# Side-chain swaps in a minibinder against an Acidobacteriota STAS domain-containing protein

Target sequence: MPTQITQIDDASGAHTILRIAGSLTLADAELLACICTELQAQRDVHITLDLSDLNFLDSDSAAVLARLKQQHGIALEGVHLLVQQVIDQAEQGQD

Starting minibinder sequence: PTREEREAAYNRLQEHMEDLEPEIREAERRAGRSPEARRELRDLKERYRNYSRLQEAIGRRLAA

Predicted starting complex, target first:
């Protein structure tokens, strides 16, 4: 299933949820990173990535998500156990 | 992000939107006879609009 990205803003515009579904490959992970940084550049917003419907995450994509979390203050929520393990590996700098 | 990364993101959103177009046309053909196709059509159009809004946001940076 291809990556689906849905943007959900709160009424004030101070908090945005990006809901990610399907399979996340590098091309779509880099798209997501660009979206996050462009939204943050346009306004003072807190971004949460909702990964509860994510079925697949490769190691390159996990590295992108780890960078977003560590360097851009992006919150990751809804992470299934197996997906969390891949993200944790990427945060440790291991491929 | 770099200009190259913005261009790649813009193009990737265009690919997603283009992939949705035949699904939307198929759902439109079936919507008159199928409540399921009408729900699918609403969902597909909402996804298309969402991708279009994100693409516009990135496009404003490319035009600067």
């Amino acid at each position: 299933m291809p990556t689906q990205i849905t943007q959900i803003d709160d009424a004030s515009g101070a908090h945005t949820i990006l809901r990610i579904a399907g399979s996340l490959t590098l091309a779509d992970a880099e798209l997501l990173a660009c979206i996050c940084t462009e939204l943050q550049a346009q306004r003072d917003v807190h971004i949460t990535l909702d990964l509860s419907d994510l079925n697949f995450l490769d190691s390159d994509s996990a590295a992108v998500l780890a960078r977003l979390k560590q360097q851009h203050g992006i919150a990751l929520e809804g992470v299934h156990l197996l997906v969390q393990q891949v993200i944790d590996q990427a945060e440790q700098g291991q491929d | 992000p770099t200009r190259e990364e913005r261009e790649a993101a813009y193009n990737r959103l265009q690919e997603h939107m283009e992939d949705l177009e035949p699904e939307i046309r198929e759902a439109e053909r079936r919507a008159g006879r199928s409540p399921e196709a009408r729900r699918e059509l609403r969902d597909l159009k909402e996804r298309y609009r969402n991708y279009s809004r994100l693409q516009e946001a990135i496009g404003r940076r490319l035009a600067a």

All structures and outcomes below were computed predictions, not laboratory measurements.

## R12W

The first mutant placed tryptophan at binder R12, a helix 1 residue that formed a salt bridge with target D28 and lay against L31. This variant was predicted to be far less able to bind, and the starting design remained the incumbent. No reliable pose emerged, but losing the charge pair was a plausible cause.

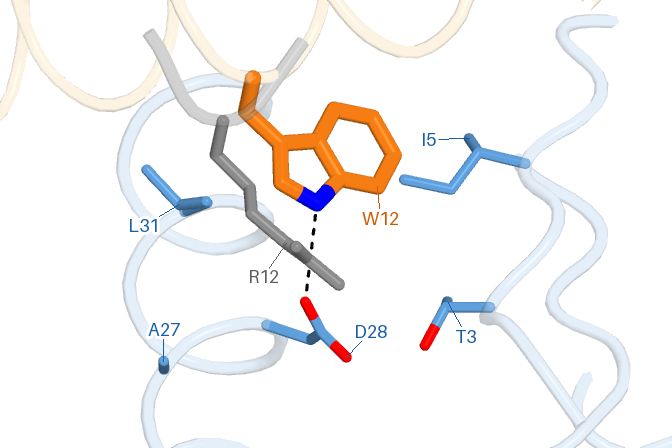
R12W, with the old side chain gray, the new one orange, and target residues including D28 and L31 blue. Each close-up shows one of several predicted models, with close polar atoms joined by dashes; a bond that most other predictions lack is treated as absent in the text.

## L54I

Binder L54, on helix 2 against target I35, became isoleucine. The computed verdict was a gain, and this mutant became the incumbent. Isoleucine kept the I35 contact and also reached target Q7, suggesting that its shape better suited the space between the target's helix and strand.

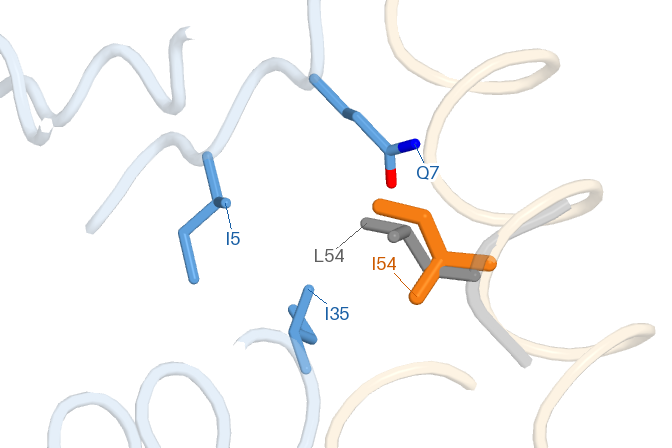
L54I beside target I5, Q7 and I35.

## A9Q/R47H/I54L

These swaps replaced binder A9, which touched target C34, and R47, which touched target Q4, while returning I54 to leucine. They rendered the binder far less potent in prediction and were discarded. Without a dependable pose the cause was unclear, although undoing the previous gain probably contributed.

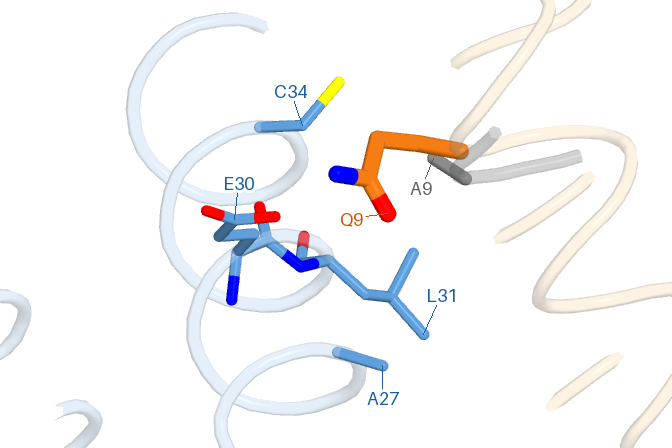
A9Q near target E30, L31 and C34.

## P1M/A8R/N50H

Binder P1 rested on target C34, T37 and E38, while binder A8 had no stable partner. Binder N50 touched target T6 and Q7, hydrogen-bonding to the latter's backbone. The mutant was modelled as binding better and became the incumbent.

The new R8 formed a salt bridge with target E30. H50 lay along target I5, T6 and Q7, hydrogen-bonding to Q7 and the I5 backbone. Either addition may have outweighed the contacts that binder M1 and R6 lost with target E38, including R6's salt bridge.

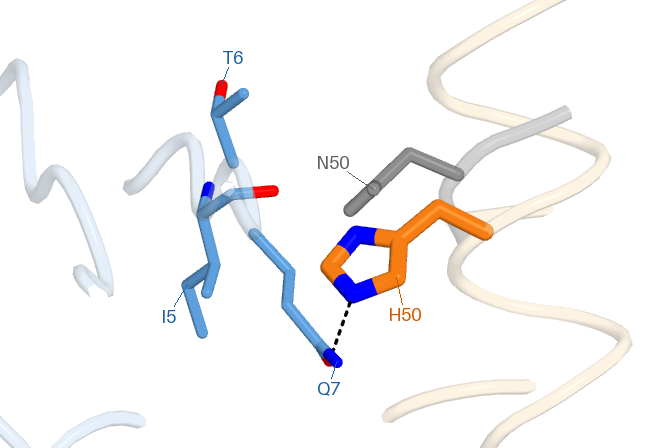
N50H alongside target I5, T6 and Q7.

## H16F/H50Y/R61F

This mutant altered the strand-binding H50 together with binder H16, which touched target T3 and hydrogen-bonded to D28, and binder R61, which paired with target E38. With these swaps included, the binder was expected to underperform the incumbent badly, and they were dropped.

F16 touched target T3, I5 and L31, but the hydrogen bonds to D28 and the I5 backbone vanished, as did the E38 salt bridge. Aromatic packing apparently could not replace these polar interactions.

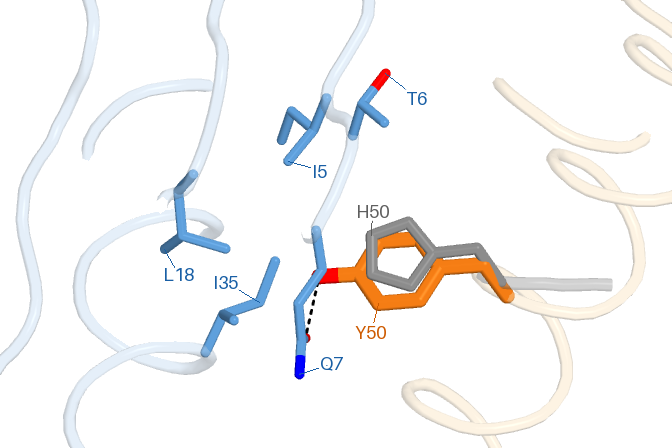
H50Y near target I5, T6 and Q7.

## R53P

Binder R53, which made no lasting target contact, became proline. The predicted affinity trailed the incumbent's by a wide margin. Proline also lacked a partner, while binder H16, R47 and H50 lost interactions with target T3, Q4 and I5, respectively. Because proline cannot donate a backbone hydrogen bond, it probably distorted helix 2.

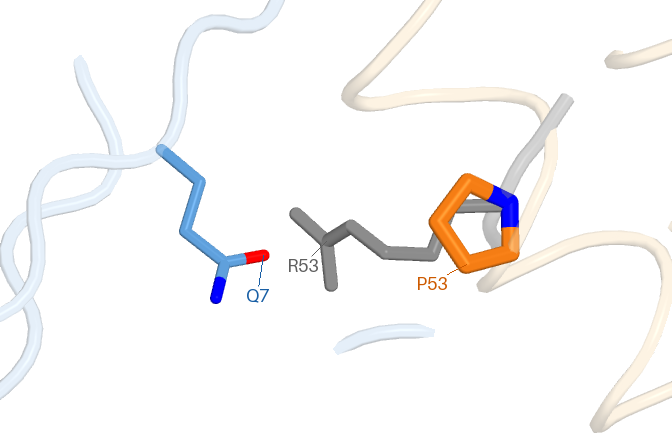
R53P with target Q7.

## D19S/I54Y/A57S

Binder D19 had no regular partner, I54 touched target I35, and A57 touched target E38. The variant was predicted to be better able to bind and became the incumbent.

Y54 retained target I35 while contacting and hydrogen-bonding to Q7, and S57 hydrogen-bonded to target E38 and Q42. S19 remained unengaged, and H50 lost its hold on target I5. Hydroxyls that added bonds while preserving packing offered a likely explanation, though no swap was tested alone.

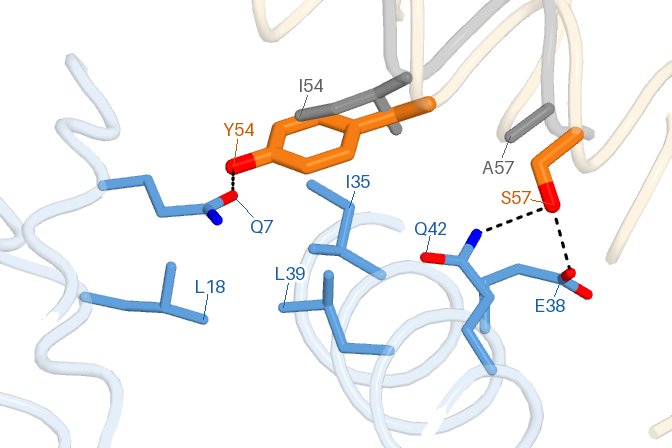
I54Y/A57S with target Q7, I35, E38 and Q42.

## E46A/Y54F/R61S

Binder E46 only grazed target Q7, Y54 hydrogen-bonded to it, and R61 paired with target E38. The computed verdict on replacing all three was a loss, so the incumbent stood. F54 preserved the packing without the hydrogen bond, and S61 exchanged the salt bridge for a hydrogen bond. The missing hydroxyl, the missing charge or both may have mattered.

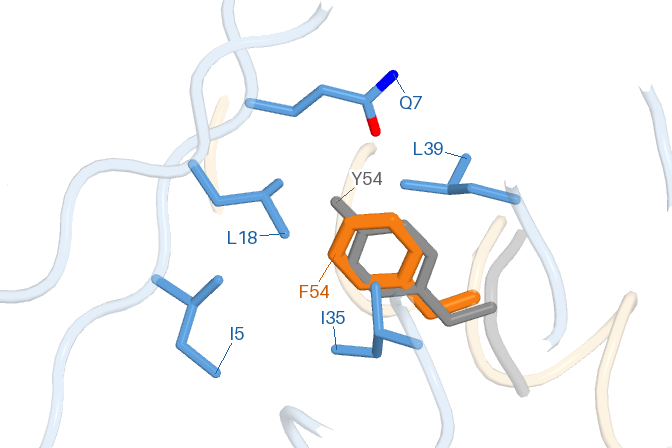
Y54F near target Q7 and I35.

## A9F/Y51I/I58V

Binder A9 sat against target L31 and C34, and binder I58 against target C34 and E38. Binder Y51 leaned on target I5 and hydrogen-bonded to its backbone. The swaps were predicted to render the binder much less potent and were not kept. The complex could not be modelled confidently; phenylalanine may have been too bulky for alanine's place.

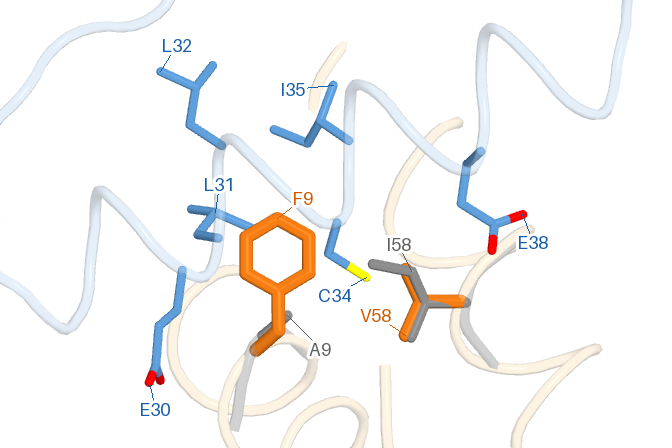
A9F/I58V laid onto the earlier design's pose, near target L31, C34 and E38.

## L13A/R47L/R61M

Binder L13 touched target L31, and R61 paired with target E38. Binder R47 lay against target Q4 and I5, hydrogen-bonding to Q4. The mutant was modelled as binding worse and was set aside.

A13 scarcely reached L31, L47 merely touched Q4, and M61 met E38 without a salt bridge. Binder Y54 also lost target Q7. These losses presumably outweighed new contacts with target T3, T6 and A27.

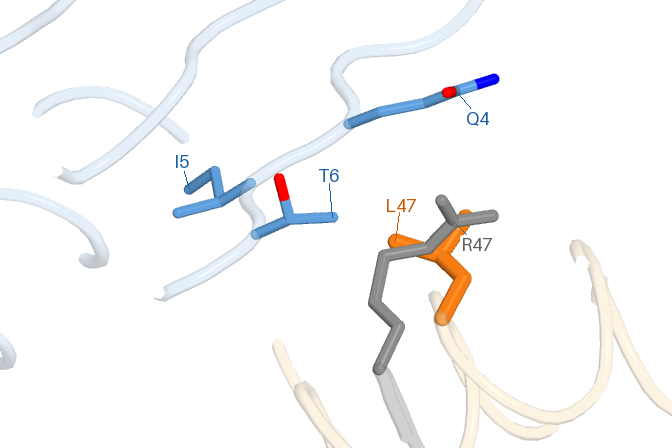
R47L beside target Q4, I5 and T6.

## R12K/E46L/Y51R

These swaps changed binder R12, against target D28 and L31; E46, at the fringe of target Q7; and Y51, on target I5. A binder carrying them was expected to fall far short of the incumbent.

K12 preserved the salt bridge and R51 the backbone hydrogen bond, but their packing against D28 and I5, respectively, disappeared. L46 had no steady partner, and binder H16 lost its bond to D28. Retaining polar links without the surrounding fit seemed insufficient.

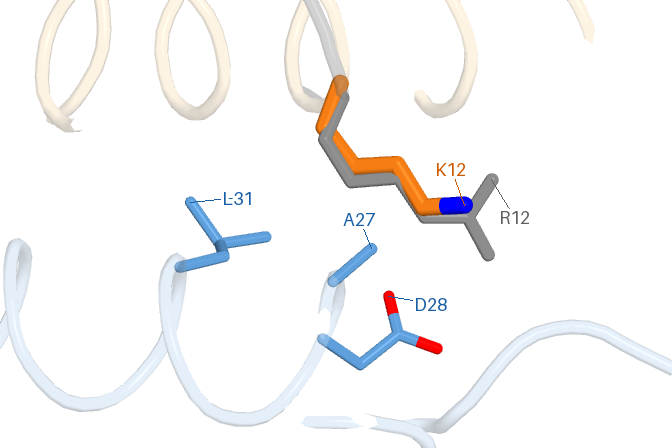
R12K with target A27, D28 and L31.

## R47Y/Y51S/I58W

Binder R47 and Y51 held the target strand at Q4 and I5, while binder I58 touched target C34 and E38. The predicted affinity after these swaps lay far below the incumbent's. No trustworthy pose was obtained, so contacts could not explain the result.

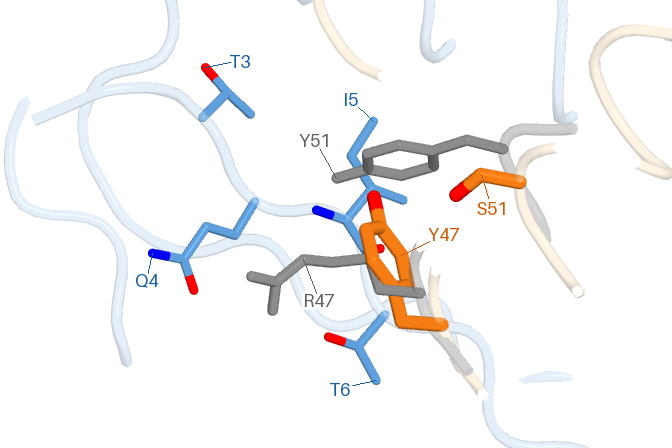
R47Y/Y51S laid onto the earlier design's pose, beside target T3 to T6.

## A9V/R47S/Y54V

This mutant replaced binder A9, against target L31 and C34; R47, against target Q4 and I5; and Y54, spanning target Q7 and I35. It was predicted to be much less able to bind than the incumbent. Its placement was uncertain, leaving crowding at position 9 and lost hydrogen bonds as conjectures.

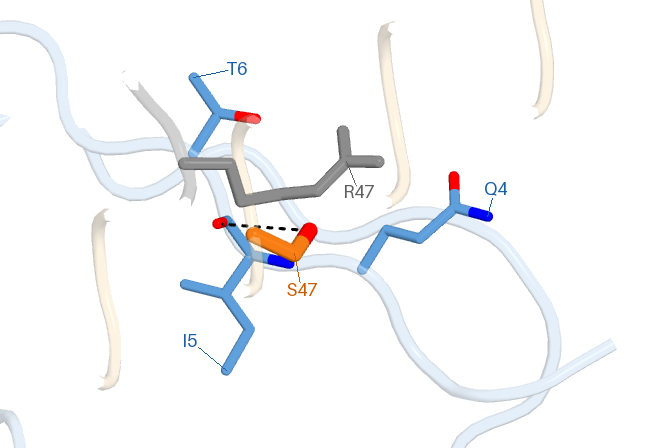
R47S near target Q4, I5 and T6.

## L13Q/R47Q/Y51W

Binder L13, on target L31, was swapped along with R47 and Y51, the partners of target Q4 and I5. The computed verdict was a large loss against the incumbent.

Q13 still touched L31, Q47 hydrogen-bonded to the I5 backbone instead of Q4, and W51 contacted I5 and L31 without tyrosine's backbone bond. A polar amide beside leucine, or the larger ring, may have impaired the fit.

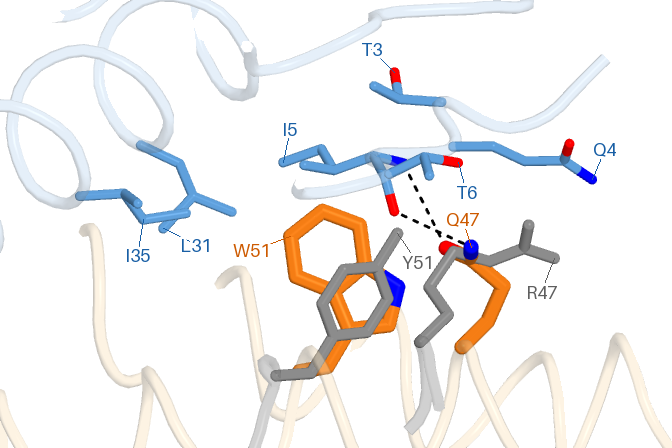
Y51W/R47Q with target Q4, I5 and L31.

## L13A/Y51L/Y54K

Binder L13 contacted target L31, Y51 held target I5, and Y54 bridged target Q7 and I35. With all three replaced, the binder was expected to underperform the incumbent severely.

The pose shifted, and A13 and L51 only brushed L31. K54 still hydrogen-bonded to Q7 and touched I35, but position 51 lost I5. The smaller side chains probably left the hydrophobic centre underfilled.

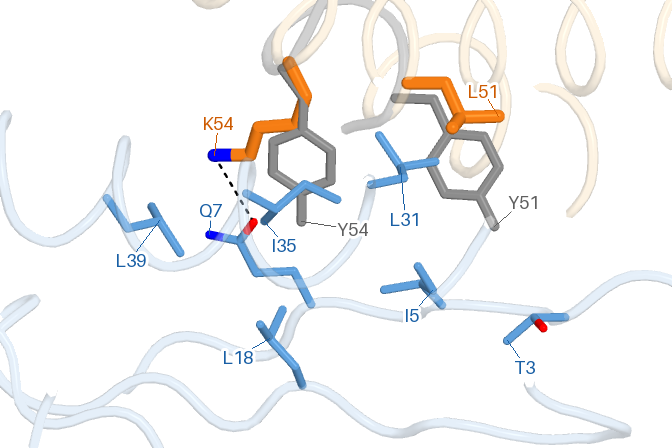
Y54K/Y51L near target I5, Q7, L31 and I35.

## L13F

Binder L13, resting on target L31, became phenylalanine. The predicted affinity trailed the incumbent's substantially. F13 reached target I35 as well as L31, but binder A9 lost target L31 and binder R12 lost its packing against target D28. The ring may have wedged its neighbours away, costing more than its extra contact returned.

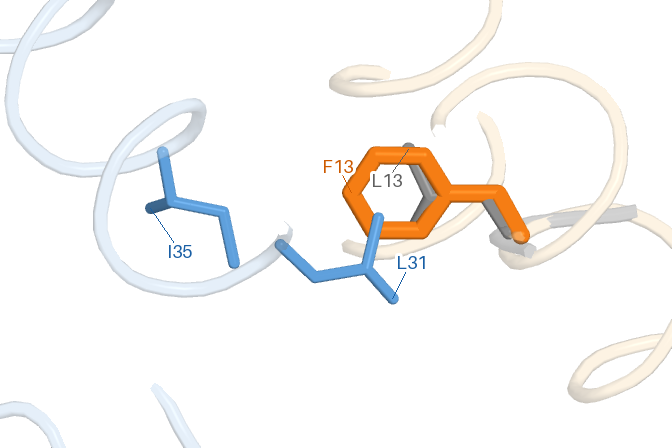
L13F beside target L31 and I35.

## The design carrying P1M/A8R/D19S/N50H/L54Y/A57S

The best design was the D19S/I54Y/A57S mutant, which inherited P1M/A8R/N50H. It had a confidently modelled interface and was predicted to bind far better than the starting design.

Final sequence: MTREERERAYNRLQEHMESLEPEIREAERRAGRSPEARRELRDLKERYRHYSRYQESIGRRLAA

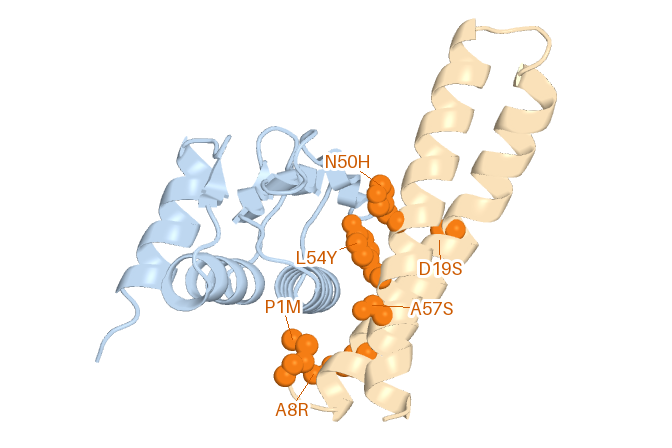
The final complex, with the target pale blue, the binder pale orange, and side chains that differ from the start as orange spheres.

The predictions favored a closely fitted hydrophobic centre over target I5, L31, C34 and I35. On the binder, this meant a small alanine at 9, leucine at 13, isoleucine at 58, and tyrosines at 51 and 54 that both packed and hydrogen-bonded. Around that centre, they favored binder arginines at 8, 12 and 61, facing target E30, D28 and E38, respectively. Binder H16, R47 and S57 supplied further hydrogen bonds, and H50 rested on target Q7.

Single swaps argued against tryptophan at 12, phenylalanine at 13 and proline within helix 2. Enlarging A9 or replacing R47, Y51 or R61 was also consistently disfavored, although those swaps came only in combinations, so their individual costs remained unresolved.